A nanobody on pectin acetylesterase: a residue-by-residue study of recognition

The target was pectin acetylesterase from flowering plants (Mesangiospermae), an enzyme that removes acetyl groups from the cell-wall polymer pectin; the chain used may be only one domain of it. The binder was a nanobody, a single antibody domain of 119 residues. Every structure and every outcome below was computed by a prediction model, and none was tested in the laboratory. Residues are numbered sequentially along each chain as shown.

Target sequence: MSKNISWGFPLVLCWVAAVDTNQGVEKSLDQKCVAKTEPSKCMFPQEFLKNIRTPVFLVNPAYDFWQIQHVLVPTSVDPDKSWAKCRLNIKECDAEQIKVLHGFRSSMMTAIGEFHQNKDGGMFIDSCYAHCQTVMSVTWHSLTSPRIENKTIAESVGDWYFNRKPVKLIDCPYPCNPSCYNMNFT
Starting nanobody sequence: QVQLVESGGGLVQPGGSLRLSCAASGFTSSIRSVYWVRQAPGKGPEWLSHMDLEKNEIKYTDSVKGRFTISRDNAKNTLYLQMNSLKPDDTAVYYCVAEDKSSYYEIYWGQGTQVTVSS

The predicted pose of the binder on its target:
């Protein structure tokens, strides 16, 4: 069955959940999810993805730096500043901090696992410390773009969209992928 | 539910050799990748080697390539790291790490084993 593309954009989602447990930011969350459960659990897009009827190609770094810096380990939950260097440069993380980040990756994978019930869906989940990789040519498709099994995001979307092969690319855990451009805020 | 236990660490002189073991227990049939990682005092962790069990591929970081060899014994459910030509810079806690595909790509770490290279 052909994929339905009725819009001018690829069905490629860049997920960033802006979740602050303060009441003032709750309105930016998926209201369908908030009605069912605690607002803090709605930072992952699992409830939104359940309701999509068209085939979707999901793109997300397993270690999204915005979610890590602002949701997982914001300064407000790090009073001794033990995460200060790690949050800004993943190479500065110690083994215990990497274990926490691996837990974050596993939680994200759990949250989106059910959305593979869309039999025509695709996935590209790399291990880069990155954010919103579909909006920049350096992360989307270039000689230096992140690759899984030697494929860029664009090449993977093409393989899926044109029915060349099923695409469900899930990278190994950080720091396994030398093609990653890991953001450094120091 | 995977448990990893490292052993075989100790004190060794420069130029010497050690073999580390990582015994795996629990539900290990869906482990897709295994790693050796080390952390030296005051430094961040260094990922040394990756064994992809599905593709049967092995990769090493440059600092240990040619000196360290990862291997496994499926009958004993044990992973090994043979370390030769050891240098003082190899002093670290060594961890075995595994990725379990069936548990939503959960990552398990051992408790670590100390390797000290000094005269």
């Amino acid at each position: 069955m052909s994929k339905n593309i009725s819009w001018g954009f690829p069905l490629v989602l860049c997920w960033v959940a802006a979740v602050d447990t303060n009441q003032g930011v709750e309105k930016s969350l998926d209201q369908k999810c908030v009605a069912k459960t605690e607002p803090s659990k709605c930072m992952f897009p699992q409830e939104f993805l359940k309701n999509i009827r068209t085939p979707v190609f999901l793109v997300n770094p397993a270690y999204d730096f915005w979610q890590i810096q602002h949701v997982l380990v914001p300064t407000s939950v790090d009073p001794d500043k033990s995460w200060a260097k790690c949050r800004l440069n993943i190479k500065e993380c110690d083994a215990e901090q990497i274990k926490v980040l691996h837990g974050f990756r596993s939680s994200m994978m759990t949250a989106i696992g059910e959305f593979h019930q869309n039999k025509d869906g695709g996935m590209f989940i790399d291990s880069c410390y990155a954010h919103c990789q579909t909006v920049m040519s350096v992360t989307w498709h270039s000689l230096t773009s992140p690759r899984i099994e030697n494929k860029t995001i664009a090449e993977s979307v093409g393989d899926w969209y044109f029915n060349r092969k099923p695409v469900k690319l899930i990278d190994c855990p950080y720091p396994c992928n030398p093609s990653c451009y890991n953001m450094n805020f120091t | 539910q995977v448990q990893l236990v490292e052993s075989g660490g100790g004190l060794v002189q420069p130029g010497g050799s050690l073999r580390l073991s990582c015994a795996a227990s629990g539900f290990t049939s869906s482990i897709r990748s295994v790693y050796w990682v080390r952390q030296a005092p005051g430094k961040g962790p260094e990922w040394l080697s990756h064994m992809d069990l599905e593709k049967n591929e092995i990769k090493y970081t440059d600092s240990v390539k040619g000196r360290f060899t990862i291997s496994r014994d499926n009958a004993k459910n044990t992973l090994y790291l043979q370390m030769n030509s050891l240098k003082p810079d190899d002093t670290a806690v060594y961890y075995c790490v595994a990725e379990d595909k069936s548990s939503y790509y959960e990552i398990y770490w051992g408790q670590g084993t100390q390797v000290t290279v000094s005269s």

The site on the target combined a helical surface, running from K91 to Q117, with loop residues C172 to P178, and added E149 and I170. It was rich in basic side chains (K91, K99, R105) and in histidines, with a greasy, proline-containing loop alongside. In the starting model, the nanobody's Y35 (CDR1) lay against target P173, and H50 (CDR2) against C172. K55 (CDR2) formed a salt bridge with target E149, and E99 (CDR3) formed one with R105. Y104, Y105 and I107 filled out the CDR3 contacts, while framework residues P45, W47 and W109 covered the helices and part of the loop. Below, the parent sequence means the best design so far, and each mutant is compared with it.

1. The first mutant carried S103N/Y104K, neighboring edits in CDR3. Together they were expected to help, and both were carried forward. S103 had made no steady contact with the target, whereas Y104 had rested on M109, T110 and G113. In the new model N103 touched M109 and T110 lightly, and K104 did the same with S106, M109 and T110. Y105 also lost its backbone hydrogen bond to R105. The contacts do not explain the gain, since fewer close ones remained, and the two edits cannot be credited separately.

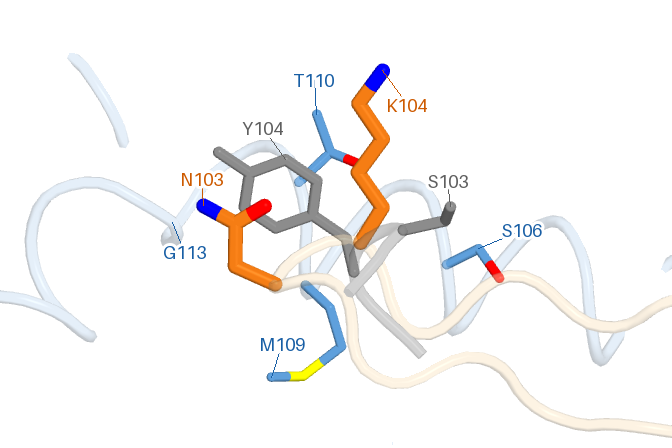
Close-up of S103N/Y104K, with the old side chains in gray, the new ones in orange and target residues S106, M109, T110 and G113 in blue. Only one of the repeated predictions is pictured each time, with dashes for its possible hydrogen bonds; the text follows the consensus of the predictions, so the two can differ.

2. The next mutant paired K55H in CDR2 with E106Y in CDR3. A large predicted loss followed, and the parent sequence was kept. K55 had formed the salt bridge with target E149, and E106 had made slight contact with S106. The model found no placement of the mutant it could trust, so its new contacts cannot be read. Histidine is a weaker positive partner for E149 than lysine, which may have contributed, but the pair leaves the share of each edit open.

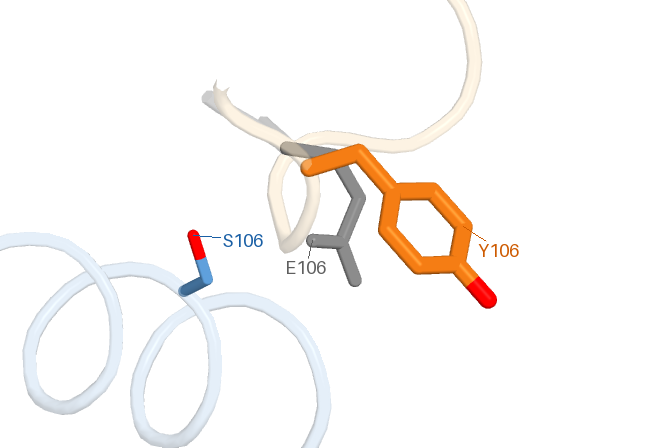
Close-up of E106Y, laid onto the earlier design's pose, near target residue S106.

3. This mutant joined Y35H in CDR1 to N103G in CDR3. The modelled interaction became much weaker, and neither edit was kept. Y35 had lain against target P173, and N103 had brushed M109 and T110. With the edits, the predicted complex no longer settled into a dependable arrangement. Both replacements are smaller, and glycine has no side chain at all, so lost contact surface is a plausible reason. Which edit mattered more is unknown.

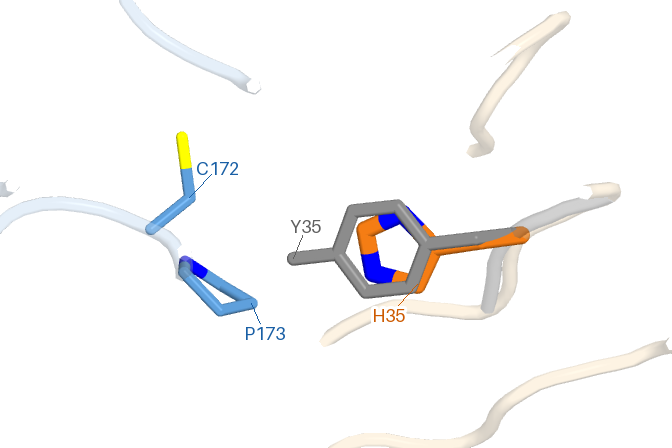
Close-up of Y35H, laid onto the earlier design's pose, near target residues C172 and P173.

4. Here E99V and I107S were combined, both in CDR3. The mutant was expected to hurt binding badly, and the parent sequence stood. E99 had held a salt bridge with target R105, and I107 had sat against H102 and P173. Valine has no charge to offer R105, which probably cost something. Serine is also smaller and more polar than isoleucine, and since the mutant's pose was unreliable, the two effects cannot be told apart.

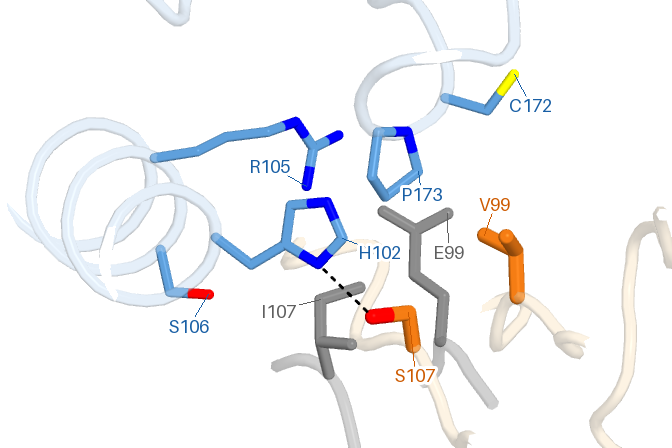
Close-up of E99V/I107S near target residues H102, R105, S106, C172 and P173.

5. A single edit, E106N, changed one CDR3 side chain. It brought a predicted loss, plain but not drastic, and was not adopted. E106 had touched target S106 only lightly, and N106 did just the same, so the contacts alone do not account for the result. The two side chains are similar in size, but asparagine lacks the negative charge. That charge may have suited a surface with R105 close by in the sequence.

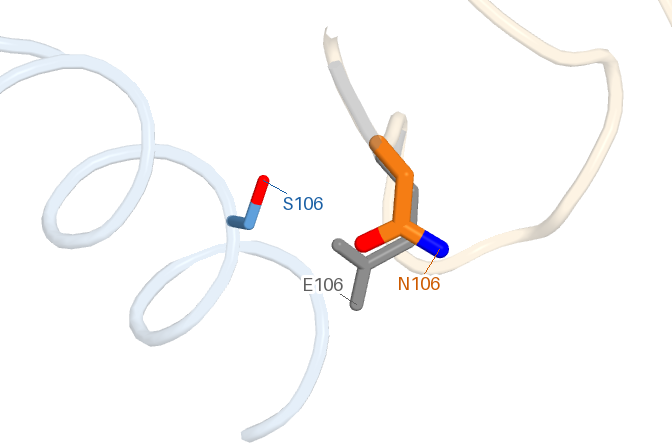
Close-up of E106N near target residue S106.

6. The edit I107T stood alone in this CDR3 mutant. The modelled interaction grew stronger, and T107 joined the parent sequence. I107 had lain against target H102 and P173; T107 kept both contacts and added a hydrogen bond to H102. Threonine pairs a hydroxyl with a small greasy methyl, which plausibly suits a histidine beside a proline. Elsewhere, N103 now met H116, Y105 exchanged its backbone hydrogen bond to S106 for one to R105, and W109 lost its contact with A95.

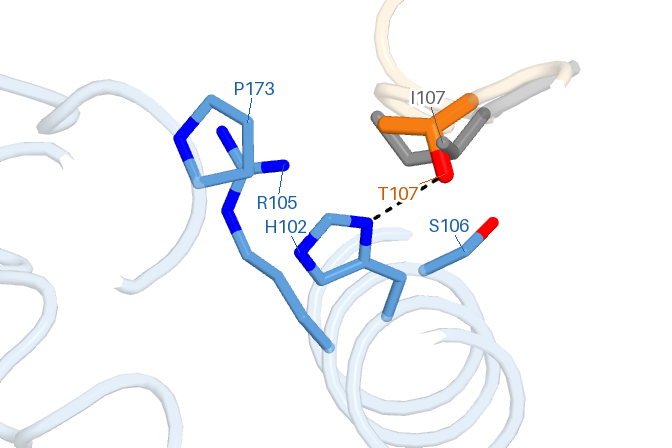
Close-up of I107T near target residues H102, R105, S106 and P173.

7. Two CDR3 edits, K104T and T107N, came together in this mutant. They were expected to hurt severely, and the parent sequence was unchanged. In the parent, K104 had made a backbone hydrogen bond to target S106, while T107 had bonded to H102 and rested on it and P173. No reliable pose emerged for the mutant. Threonine removes the positive charge at 104, and asparagine lacks threonine's methyl at 107; either change could have contributed, and the pair does not separate them.

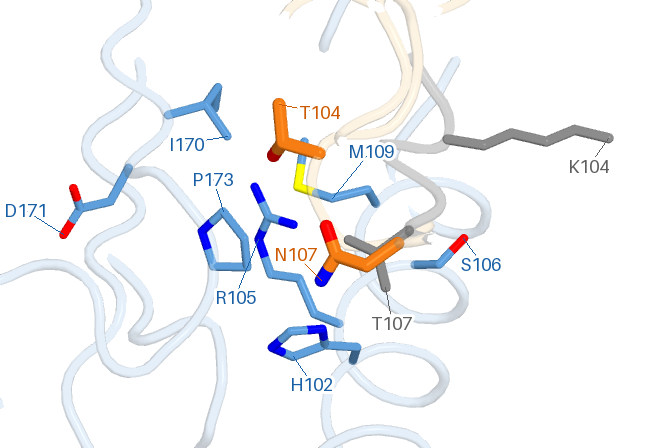
Close-up of K104T/T107N, laid onto the earlier design's pose, near target residues H102, R105, S106, M109, I170, D171 and P173.

8. K55R in CDR2 was joined here with Y105N in CDR3. The result was a large predicted loss, and both edits were dropped. K55 had paired with target E149. Y105 had made its backbone hydrogen bond to R105 while its ring lay against R105, M109 and I170. The model gave no trustworthy interface for the mutant. Arginine keeps the positive charge at 55, whereas asparagine gives up a large aromatic surface at 105, so Y105N looks the likelier culprit, though this is not proven.

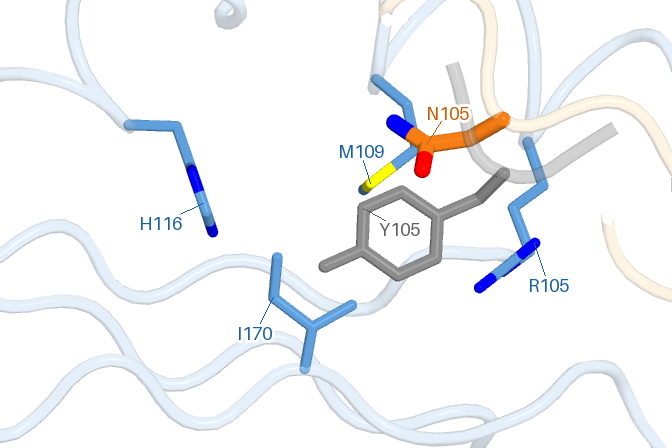
Close-up of Y105N near target residues R105, M109, H116 and I170.

9. The single edit E106R placed a basic side chain in CDR3. The mutant was predicted to bind far more weakly, and E106 was retained. The glutamate had only grazed target S106, and the model could not position the mutant with confidence, so no replacement contact can be described. Arginine reverses the charge, and repulsion from nearby basic residues such as R105 is a reasonable inference. It fits the smaller loss seen when asparagine merely removed the charge.

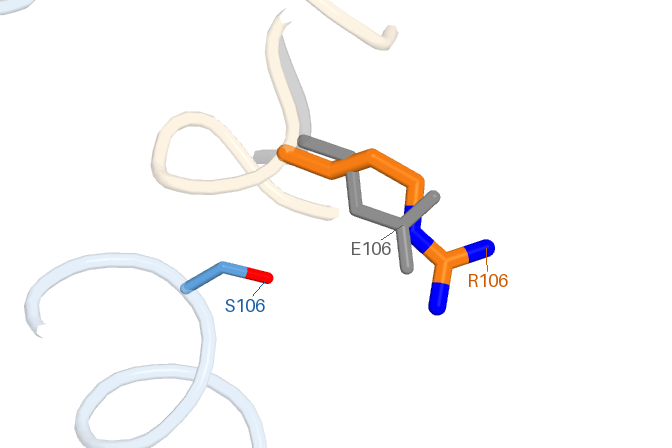
Close-up of E106R, laid onto the earlier design's pose, near target residue S106.

10. N103A and Y105S were made together in CDR3. This mutant, too, was expected to hurt greatly, and the parent sequence held. N103 had rested on target H116, but A103 only skimmed M109. S105 kept a hydrogen bond to R105, yet the tyrosine's contacts with R105, M109 and I170 disappeared. Q39 also lost its contacts with D94 and A95. New contacts from P45 to K91, E99 to P173 and W109 to A95 did not make up for this. Lost aromatic surface at 105 is a likely reason, but N103A was changed as well.

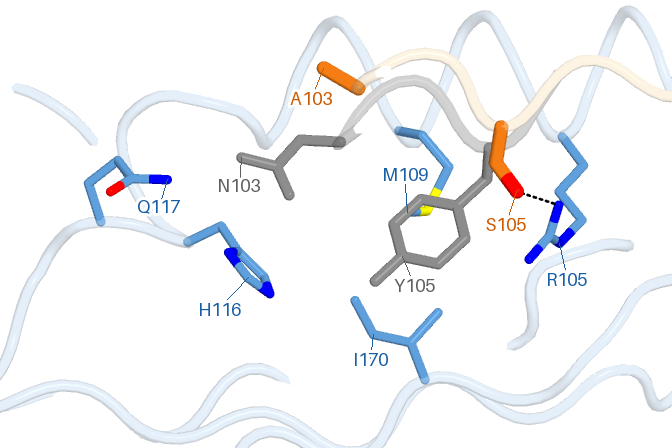
Close-up of N103A/Y105S near target residues R105, M109, H116, Q117 and I170.

11. This mutant had one CDR3 edit, N103R. Its predicted binding was about level with the parent sequence, which was kept. N103 had lain against target H116; the longer R103 still did, and it reached Q117 too. The extra contact brought no predicted benefit, perhaps because this residue sits where a polar side chain of either length can be accommodated.

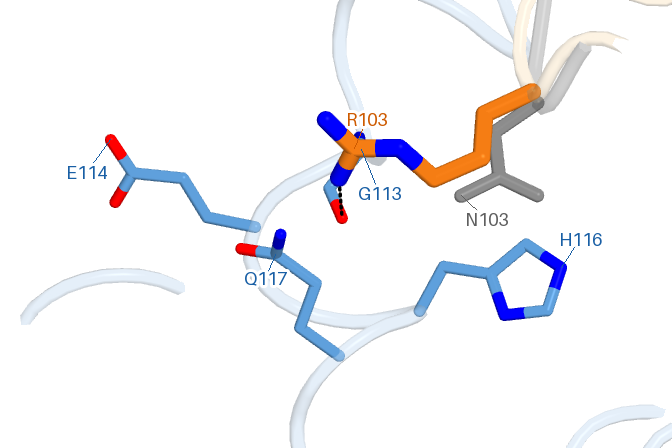
Close-up of N103R near target residues G113, E114, H116 and Q117.

12. Y35F in CDR1 accompanied E99Y in CDR3. The modelled interaction weakened sharply, and neither edit was carried forward. Y35 had touched target C172 and P173, while F35 moved to C176. Y99 hydrogen-bonded to R105 and also lay against R105, C172 and P173, but the salt bridge made by E99 was gone. So was the one between K55 and E149, although K55 was unedited. Lost charge pairing probably outweighed the added contact, with the part played by Y35F unresolved. Small shifts in the framework contacts of P45, W47 and W109 came alongside.

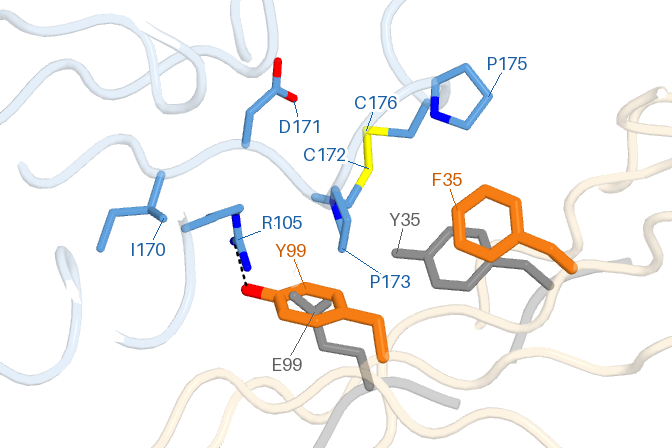
Close-up of Y35F/E99Y near target residues R105, I170, D171, C172, P173, P175 and C176.

13. Y35M in CDR1 was combined with E57T in CDR2. The pair gave a predicted gain, and M35 and T57 entered the parent sequence. Y35 had rested on target C172 and P173; M35 kept only P173. Neither E57 nor T57 made steady contact with the target, and W109 regained A95. Methionine is flexible and greasy, which may suit the proline, but the contacts do not clearly explain the improvement, and it belongs to the pair.

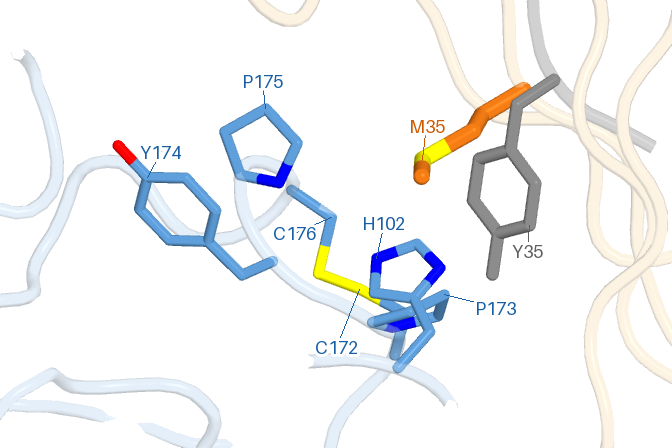
Close-up of Y35M near target residues H102, C172, P173, Y174, P175 and C176.

14. The edit M35V tested the same CDR1 position alone. It was expected to hurt to a plain degree, so M35 stayed. M35 had lain against target P173, and V35 made no steady contact with the target. Valine is also greasy but shorter, so lack of reach is the probable reason. Here the comparison is clean: with all else equal, methionine was favored over valine.

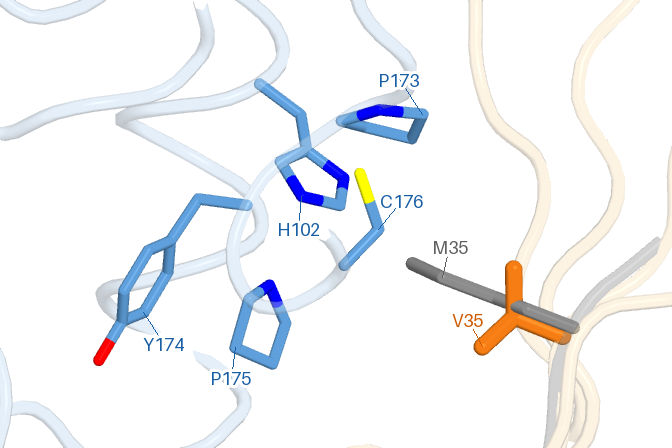
Close-up of M35V near target residues H102, P173, Y174, P175 and C176.

15. E99H was a lone edit in CDR3. A severe predicted loss resulted, and E99 remained in the parent sequence. The glutamate had formed the salt bridge with target R105. Histidine cannot supply the negative charge, and the mutant had no well-defined modelled interface. With nothing else changed, this result ties the loss to position 99 itself, and a missing partner for R105 is the simplest inference.

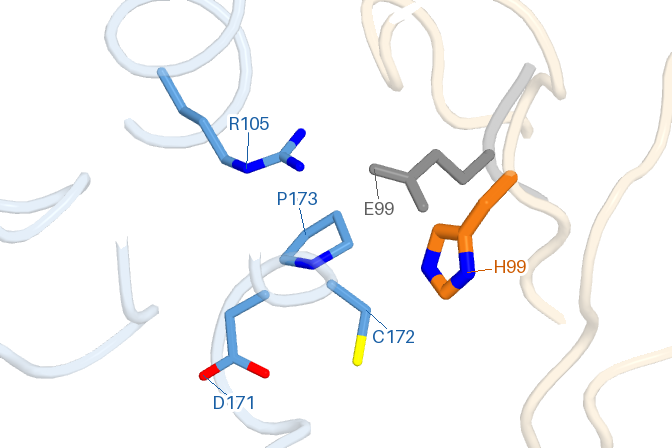
Close-up of E99H near target residues R105, D171, C172 and P173.

16. K104R exchanged one basic CDR3 side chain for another. Predicted binding was essentially unchanged, and the parent sequence kept K104. Both residues made the same backbone hydrogen bond to target S106. Since the positive charge was also preserved, the near-equal result is unsurprising.

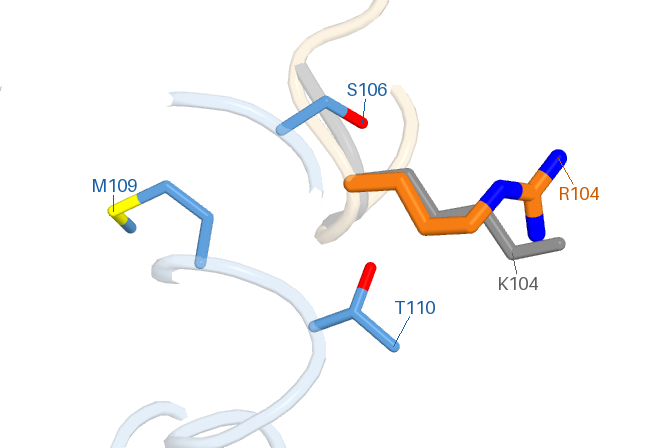
Close-up of K104R near target residues S106, M109 and T110.

The overall best design was therefore the parent sequence that emerged from mutant 13. It differs from the start by Y35M, E57T, S103N, Y104K and I107T, and shows a large predicted gain over it, with a confidently modelled interface.

Final nanobody sequence: QVQLVESGGGLVQPGGSLRLSCAASGFTSSIRSVMWVRQAPGKGPEWLSHMDLEKNTIKYTDSVKGRFTISRDNAKNTLYLQMNSLKPDDTAVYYCVAEDKSNKYETYWGQGTQVTVSS

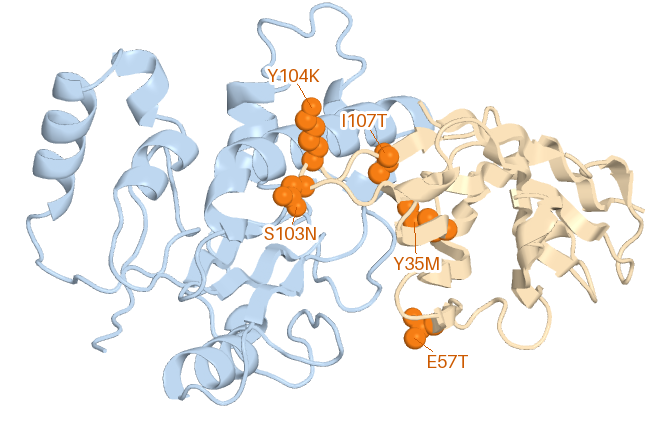
The whole final complex, with the target in pale blue, the binder in pale orange and the side chains that differ from the start as orange spheres.

What this target wants from a binder, as far as the predictions show, is charge in the right places around a greasy core. The clearest need is a glutamate at binder position 99, facing target R105: histidine alone was predicted to be very damaging, and valine and tyrosine failed in pairs. Position 106 also favors glutamate. Asparagine was worse and arginine far worse, even though the visible contact with S106 was slight. At position 55, lysine pairs with target E149, but histidine and arginine were tried only alongside other edits, so the need for lysine itself is unsettled.

Position 105 appears to want tyrosine, whose ring covers R105, M109 and I170; asparagine and serine both accompanied large losses, though never alone. At 107, threonine was favored over isoleucine, meeting H102 and P173 with both polar and greasy character. Serine and asparagine there appeared only in failed pairs. Position 35 favors a side chain that reaches P173, with methionine better than valine. Position 103 accepts asparagine or arginine, while glycine and alanine remain doubtful, and position 104 accepts lysine or arginine equally well.

The framework matters too. In the final model Q39, G44, P45, W47 and W109 all meet the target, as does H50 in CDR2, but none was edited, so their importance is inferred from contacts alone. The predictions favor leaving that surface intact, keeping acidic side chains at 99 and 106, and avoiding small replacements for Y105. They also caution against counting contacts: several mutants gained some and were still predicted to bind worse.